# Editing an antibody Fv against UBX domain-containing protein 4

The target is UBX domain-containing protein 4: MGHHHHHHMSTVARIQFRLPDGSSFTNQFPSDAPLEEARQFAAQTVGNTYGNFSLATMFPRREFTKEDYKKKLLDLELAPSASVVLLPAG

The starting Fv, with VH and VL each numbered sequentially, is: VH: QVQLVESGGGVVQPGRSLRLSCAASGFTFSSYVMHWVRQAPGKGLEWVALITYDGSEKYYADSVKGRFTISRDNSKNTVYLQVNTLRAEDTALYYCARMDVGEGGDDIGYLDYWGQGTLVTVSS VL: QSVLTQPPSVSAAPGQMVTISCSGSSSNDYIFLKSWYQHLPGTAPKLLIYDSTNRASGIPDRFSGSKSGTSVTLGITGLQTGDEADYYCGTLDVYIFEWVFGGGTKLTVL

Predicted starting complex, target first:
């Protein structure tokens, strides 16, 4: 059996959620879970504090769309770890 | 040790152009967002522009949008600011700064190292 | 877009303490983490505080940062004449992806 190179897949995604007040919380998800699962966790954690909100990364800058919430965390490059910010819609 | 050295400033007439450079050393340059910040005489710090890791995203202050272009060459560890159509109000000391976003959950960033600046004087 | 408001000046005698505030506009009640910078005339600006409360490497513990609600505060105790400088808060505006500084605060040590 030869060498196996660059064939690793993260099985978990550690997501830090940065809130508008500067606080944060972290959770782990299966890397093949949809982004919607992470958003639901954030919504349950903050309740109605911020009303409707979107998720975004900063570097690179990307505000996730409704189409993105169906995609796997791995496919959005949010595994094995990522930080996202919680952007209230206003 | 992190070092940032700006160059390319000088005295120029209004309407002319300059290219500012910032040579970086002591860190993995391609892993950092880079900024230009200026200070006009008697004024506070004014953010000018930022450029992301691979140069794919660039953002500018409204006061320079359309006239200034930020760029980087990661093979030369250098960030540039092309300053076109210069005006008297562009007279300032121009700093480059490195932005750290941290691994400990800091996704907003902070400007942890700065150069000594290069002076641009726009005189009529 | 974010606007960061600082007092234009503060002063105190050597050995005393000052605080410098930094707050967003009233229309932006949600303020992300901020950083503080010292700018001594003739030198490069220097990071003092990051993430609102953490001292940068090599910064003495008489410099401190705190946050309360949507505002942040820089505290300087045991004032020295070498602390005379301009002080700026700064943050990334996450909605427009642009950096912003406060207007700066001139500290005079009398």

Every structure and binding outcome described here comes from computational prediction, not measurement.

## CDR-H3 near target Arg18 and Phe59

Trial 1 makes the edit VH D106F, replacing an aspartate that only grazes target Arg18. The edit is predicted to be neutral, so the starting design remains the baseline. The phenylalanine rests against target Gln16 and Ser83, but packing is lost between VH Asp107 and target Arg18, and between VL Phe32 and target Leu19. The gains and losses may cancel.

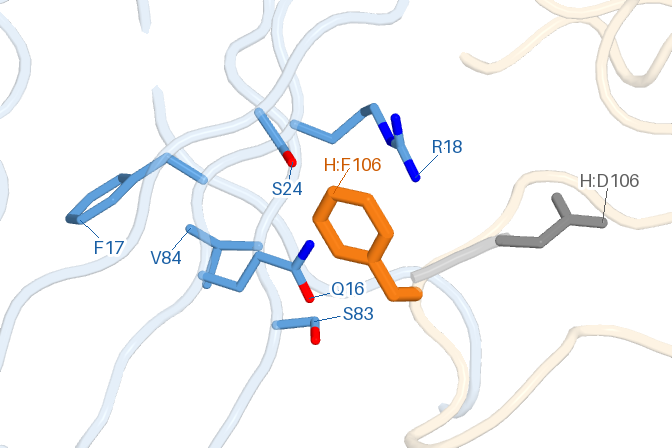
VH D106F, with the old side chain in gray, the new one in orange, and target residues including Gln16, Arg18 and Ser83 in blue. In every panel, a dashed line is a polar contact in that particular model; only those that persist from model to model count as bonds in the text.

Trial 2 tests VH I108F, where the isoleucine lightly touches target Phe59. The variant is a poorer predicted binder than the baseline. It has no reliable pose, so the idea that a rigid ring fits badly here remains a guess.

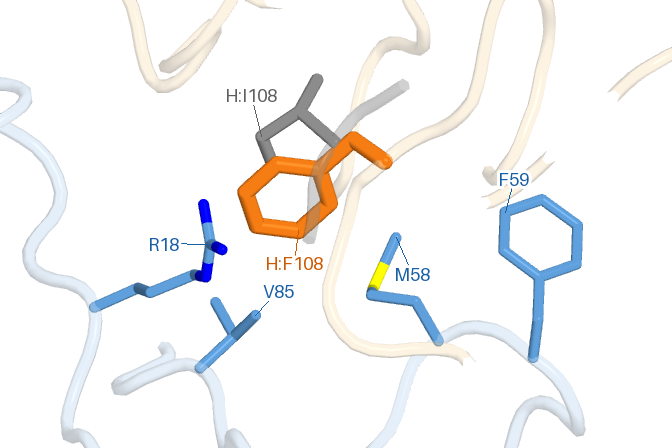
VH I108F near target Arg18, Met58, Phe59 and Val85.

## CDR-L3 and the surface around target Met58

In trial 3, VL V94T replaces a valine lying against target Met58 and Leu87. This is predicted to be strongly deleterious, and the binder cannot be placed with confidence. Threonine is close to valine in shape, which suggests that its hydroxyl is unwelcome between these nonpolar side chains.

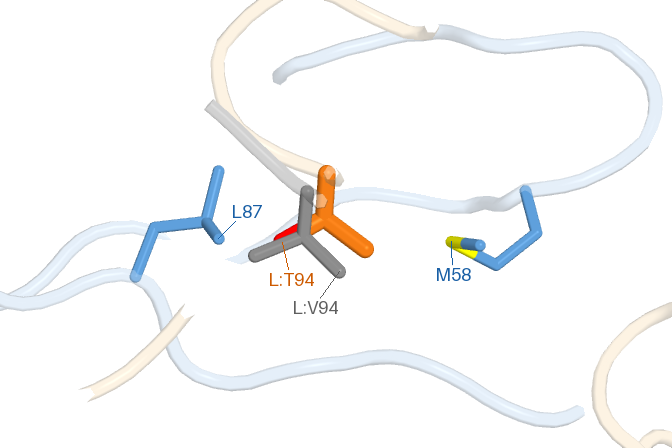
VL V94T beside target Met58 and Leu87.

Trial 4 is VL Y95S. The tyrosine packs against target Leu87, hydrogen-bonds to the backbone of Pro88, and uses its own backbone to bond with target Arg61. The result is a much poorer predicted binder, with no dependable pose. Serine could in principle keep the backbone bond, but probably lacks the reach for the other interactions.

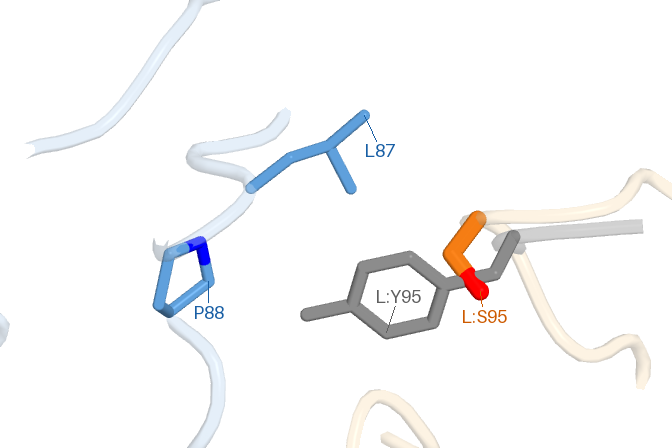
VL Y95S beside target Leu87 and Pro88.

Trial 5, VL L92G, removes a leucine side chain that sits against target Phe59. The edit is predicted to be highly deleterious, and the bound arrangement becomes uncertain. Glycine may both strip away hydrophobic support for the target's ring and loosen the loop.

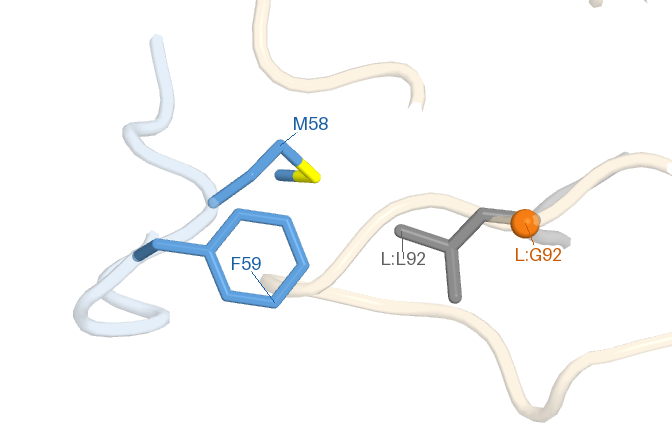
VL L92G overlaid on the earlier pose, with target Met58 and Phe59.

Trial 6 combines VH E57S and D107T with VL L33I and F97L. In the baseline, VH Glu57 brushes target Pro60 and Arg61, while VH Asp107 forms a salt bridge with target Arg18 and packs against it and Val85. VL Leu33 meets target Gly22, and VL Phe97 meets target Met58, Phe59 and Arg61. Together the edits are predicted to be deleterious, and no trustworthy pose emerges. Threonine cannot make the salt bridge, but the cost cannot be assigned to any one edit.

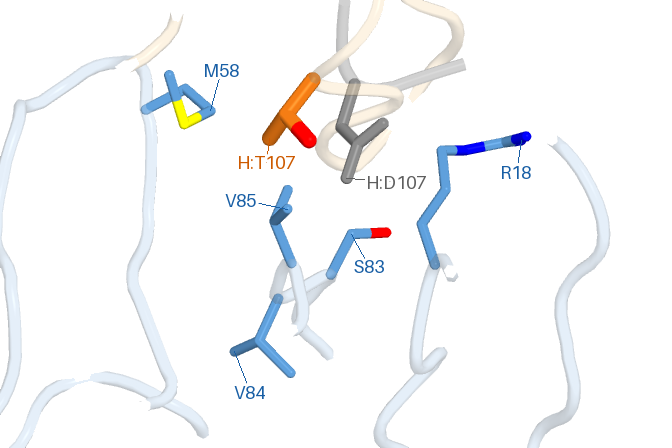
VH D107T among target Arg18, Ser83 and Val85.

Trial 7 makes VL F97M alone, changing the ring that contacts target Met58, Phe59 and Arg61. This design is a much better predicted binder and becomes the baseline. Methionine keeps the same partners. VH Thr52 now reaches target Phe59, while VH Asp107 stops packing against target Arg18 but retains its salt bridge. A flexible, slimmer side chain may let the binder settle more closely around target Phe59.

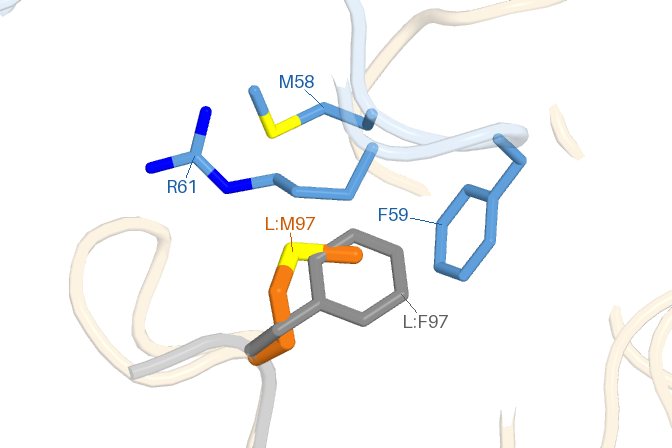
VL F97M with target Met58, Phe59 and Arg61.

## The loops facing target Phe59, Pro20 and Arg18

Trial 8 brings together VH V33F and E57D with VL Y30S and F32I. VH Val33 contacts target Phe59, and VH Glu57 now lies along target Pro60 and Arg61, bonding to the latter's backbone. VL Tyr30 touches target Pro20 and Pro88, and VL Phe32 covers target Arg18, Leu19, Pro20 and Val85. The combination is a far poorer predicted binder whose pose is unresolved. Crowding at target Phe59 and the loss of CDR-L1 aromatic surface are both plausible causes.

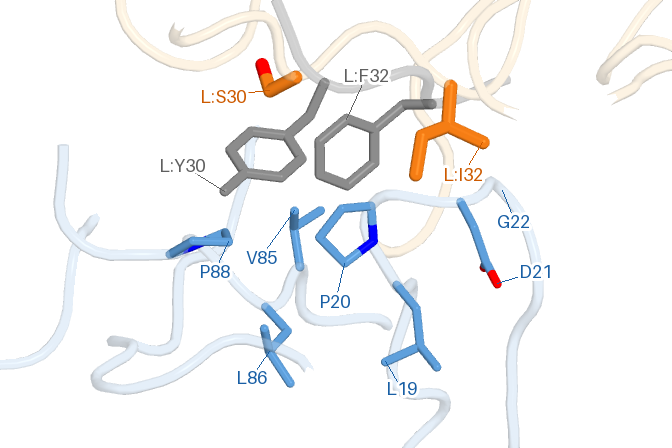
VL F32I and Y30S overlaid on the earlier pose, near target Leu19, Pro20, Val85 and Pro88.

Trial 9 tests VH Y53I, E57M and D106S with VL Y30L. The old residues contact, respectively, target Phe59, Pro60 and Arg61, Ser83, and Pro20 and Pro88. The set is predicted to be deleterious. VH Ser106 still meets target Ser83, but VH Ile53 and Met57 find no lasting partner, and VL Leu30 only skims target Pro20. VH Thr52 also leaves target Phe59, and VL Phe32 leaves target Arg18 and Leu19. This widespread thinning of contact probably accounts for the decline.

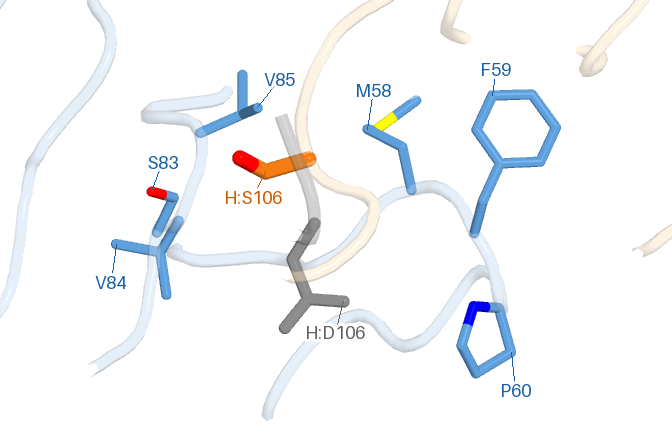
VH D106S with target residues including Phe59, Ser83 and Val85.

Trial 10, VH G105D, adds a charged side chain where glycine makes faint contact with target Ser83. The variant is a poorer predicted binder. The backbones of VH Asp105 and Asp106 hydrogen-bond to target Arg18, but VH Asp107 loses its salt bridge to that arginine, and VL Tyr95 loses its bond to target Pro88. A third consecutive aspartate, with no salt bridge of its own, may rearrange the loop through repulsion.

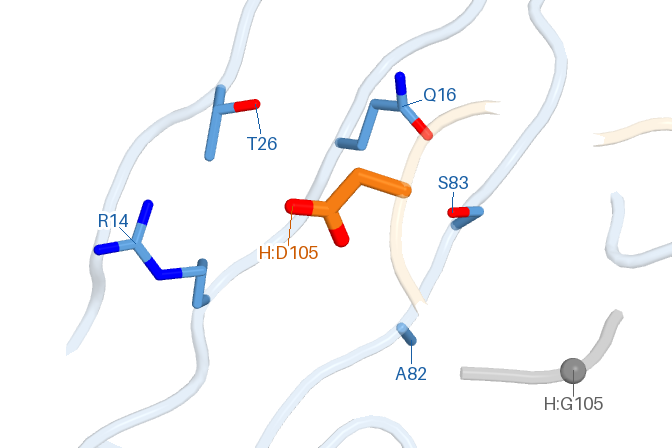
VH G105D near target Arg14, Gln16 and Ser83, with the old binder overlaid on the new pose.

Trial 11 joins VH V33L and D106I to VL F32V and M97D. VH Val33 and Asp106 rest on target Phe59 and Ser83, respectively. VL Phe32 spans target Arg18 to Pro20 and Val85, and VL Met97 contacts target Met58, Phe59 and Arg61. These edits are predicted to be strongly deleterious, leaving no credible pose. Placing a carboxylate against target Met58 and Phe59 could be costly even with Arg61 nearby, though the other edits may contribute.

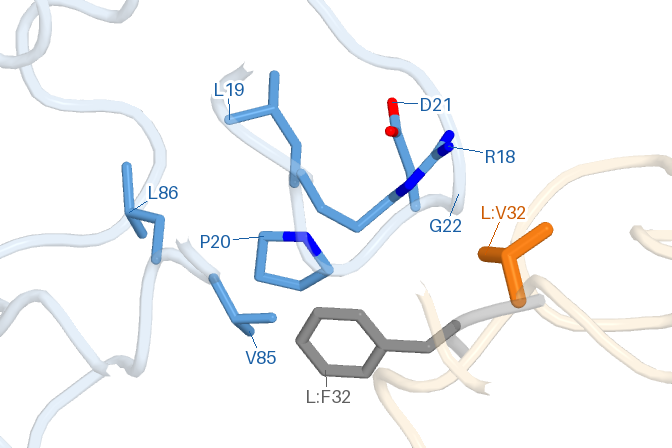
VL F32V overlaid on the earlier pose, near target Arg18, Leu19, Pro20 and Val85.

## The target's strands and the loops over them

Trial 12 combines VH D106F and G109Y with VL I31M and V94M. VH Asp106 contacts target Ser83, VH Gly109 has no stable partner, and VL Ile31 grazes target Pro20. VL Val94 packs against target Met58 and Leu87, with its backbone bonded to target Arg61. The design is a better predicted binder, and all four edits enter the baseline.

The pose shifts. VH Phe106 lies across target Arg14, Gln16, Thr26 and Ala82, and VH Tyr109 meets target Met58 and Phe59. VL Met94 keeps the backbone bond and contacts target Arg18 and Met58, whereas VL Met31 makes no persistent contact. VH Asp107 trades its salt bridge for a backbone hydrogen bond to target Arg18. VL Tyr30 gains target Val85 and Leu87, while VL Leu33 loses target Gly22 and VL Tyr95 loses its bond to target Pro88. The added aromatic packing may outweigh these losses, but no edit can take sole credit, and VH D106F alone is neutral in trial 1.

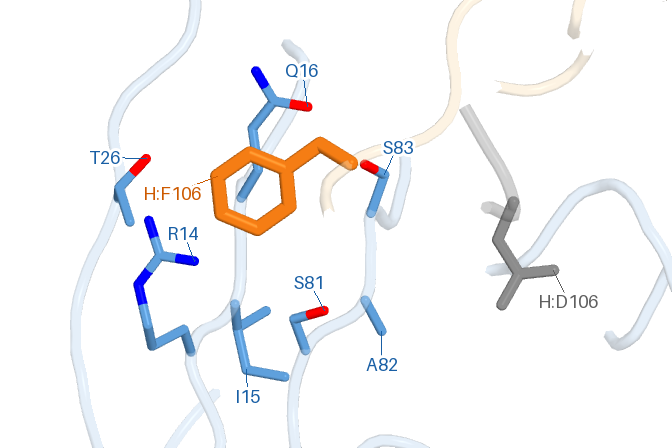
VH D106F with target Arg14, Gln16, Thr26 and Ala82, the old binder overlaid on the new pose.

Trial 13, VL M94A, shortens the methionine that touches target Arg18 and Met58. The change is predicted to be neutral and is not carried forward. Alanine gives up that packing but preserves the backbone bond to target Arg61. VL Tyr30 loses target Val85, while VH Asp107 gains target Ser83, which may partly compensate.

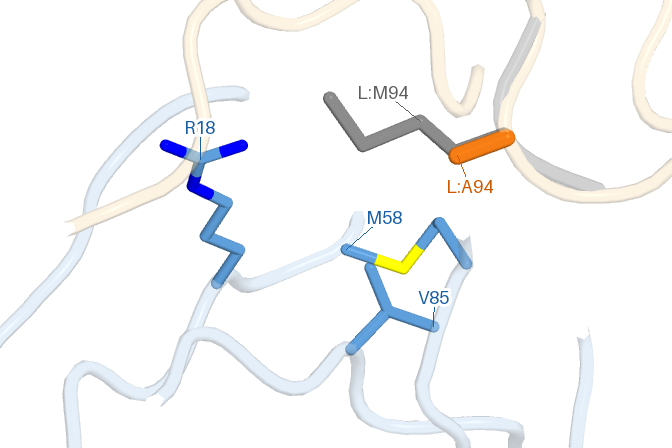
VL M94A near target Arg18, Met58 and Val85.

Trial 14 makes VH Y53F and F106P with VL S27L and Y30R. VH Tyr53 contacts target Phe59, and VH Phe106 covers target Arg14, Gln16, Thr26 and Ala82. VL Ser27 brushes target Pro20 and Asp21, and VL Tyr30 lies against target Pro20, Val85 and Leu87. The outcome is a much poorer predicted binder.

In a shifted pose, VH Pro106 meets target Gly22, VH Phe53 scarcely reaches target Phe59, and neither new VL residue holds a contact. VL Phe32 loses target Arg18 and Gly22. A new hydrogen bond from VH Tyr109 to target Arg18 and packing of VL Tyr95 against target Pro88 apparently cannot replace the lost aromatic contacts.

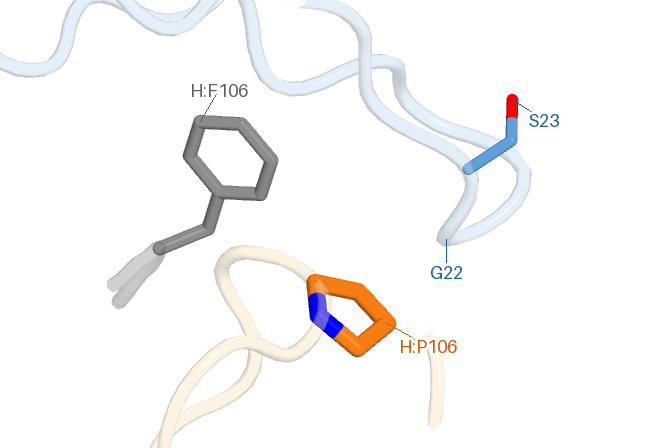
VH F106P near target Gly22 and Ser23, with the old binder overlaid on the new pose.

Trial 15 repeats VH G105D, with the glycine now just touching target Ser81. Here the edit is predicted to be beneficial, and it joins the baseline. VH Asp105 forms a salt bridge with target Arg14, packs against target Ser81 and bonds to it through its own backbone. VH Ser31 also gains a backbone-to-backbone bond with target Gly2. The contrast with trial 10 suggests that the pose adopted in trial 12 brings a positive partner within the aspartate's reach.

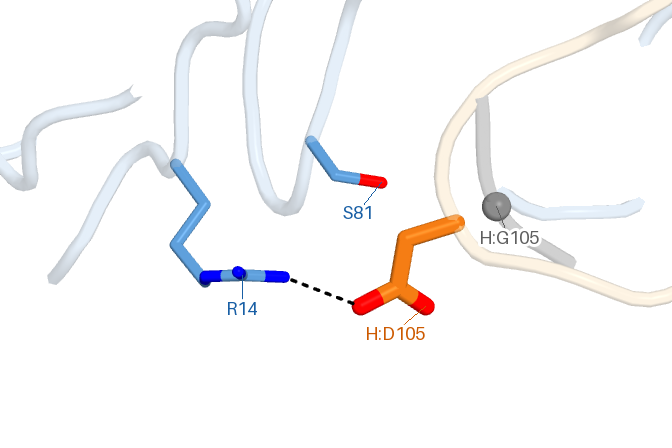
VH G105D with target Arg14 and Ser81.

Trial 16 tests VH F106L and Y109V with VL N28K and L33E. VH Phe106 spans target Arg14, Gln16, Thr26 and Ala82, and VH Tyr109 rests on target Phe59. VL Asn28 and Leu33 lightly touch target Pro20 and Arg18, respectively. The group is predicted to be highly deleterious. VH Leu106 retains only target Gln16, VH Val109 hardly reaches target Phe59, and VH Asp105 loses its bond to target Ser81. VL Lys28 has no steady partner, and VL Glu33 merely grazes target Arg18. The smaller VH side chains probably cover too little surface, although their effects are not isolated.

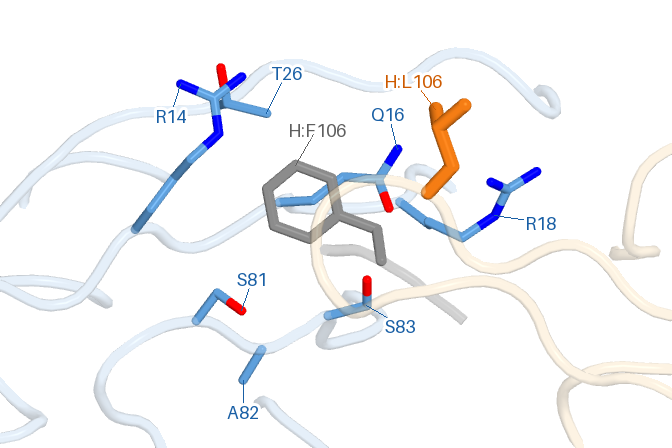
VH F106L among target Arg14, Gln16, Thr26 and Ala82.

Trial 17 repeats VL M94A, with the methionine now contacting target Val85 as well as Arg18 and Met58. The variant is a far poorer predicted binder, so methionine stays. Alanine keeps target Met58 and the backbone bond to Arg61, but not Arg18 or Val85. VL Asp29 loses its backbone bond with target Pro20, while VH Asp107 gains one to target Ser83. Methionine may support more of the interface than in trial 13, though the contacts only partly explain so large a difference.

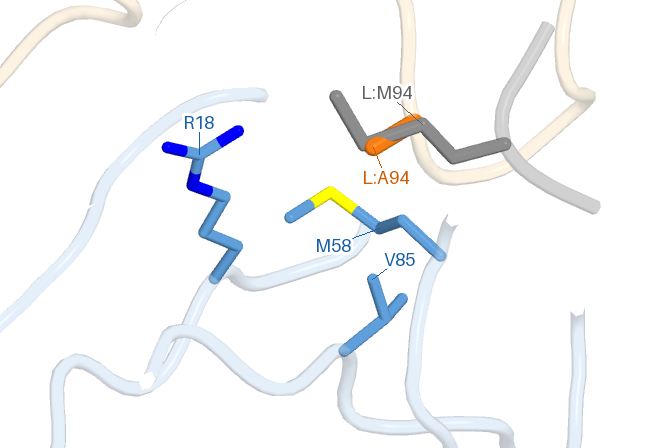
VL M94A beside target Arg18, Met58 and Val85.

## The interface as a whole

The best design comes from trial 15 and is a much better predicted binder than the start. It carries VH G105D, D106F and G109Y, and VL I31M, V94M and F97M.

Its sequence is: VH: QVQLVESGGGVVQPGRSLRLSCAASGFTFSSYVMHWVRQAPGKGLEWVALITYDGSEKYYADSVKGRFTISRDNSKNTVYLQVNTLRAEDTALYYCARMDVGEGDFDIYYLDYWGQGTLVTVSS VL: QSVLTQPPSVSAAPGQMVTISCSGSSSNDYMFLKSWYQHLPGTAPKLLIYDSTNRASGIPDRFSGSKSGTSVTLGITGLQTGDEADYYCGTLDMYIMEWVFGGGTKLTVL

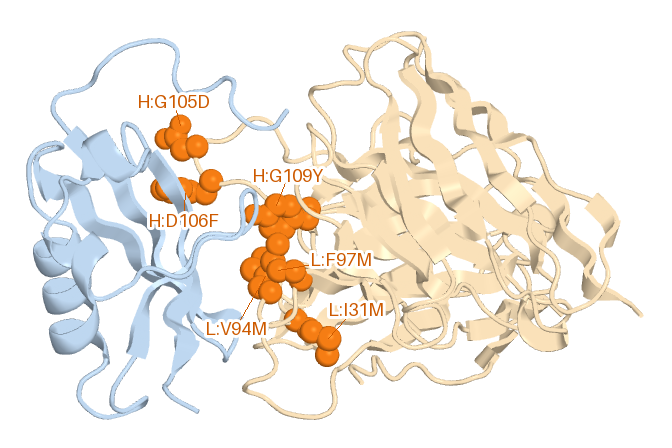
The final complex, with the target in pale blue, the binder in pale orange, and side chains that differ from the start as orange spheres.

The predictions favor a hydrophobic enclosure for target Met58 and Phe59, built from VH Val33, Thr52, Met99 and Tyr109 with VL Leu92, Met94 and Met97. Single edits support flexible methionine over phenylalanine at VL 97, leucine over glycine at VL 92 and, in the final setting, a long nonpolar side chain at VL 94. They also support tyrosine at VL 95, where it reaches target Leu87.

On the target's strands, the predictions favor aspartate at VH 105, provided it can pair with target Arg14. Aromatic rings appear useful at VH 106, over target Gln16 and its neighbors, and at VL 30 and 32, near target Pro20 and Arg18, though that evidence comes from combined edits. The changes to avoid are polar groups in the hydrophobic patch, acidic additions without a positive partner, a bulky ring at VH 108, and trimming of side chains that span several target residues. These preferences depend on context, since the same edit can fare differently once the surrounding residues change.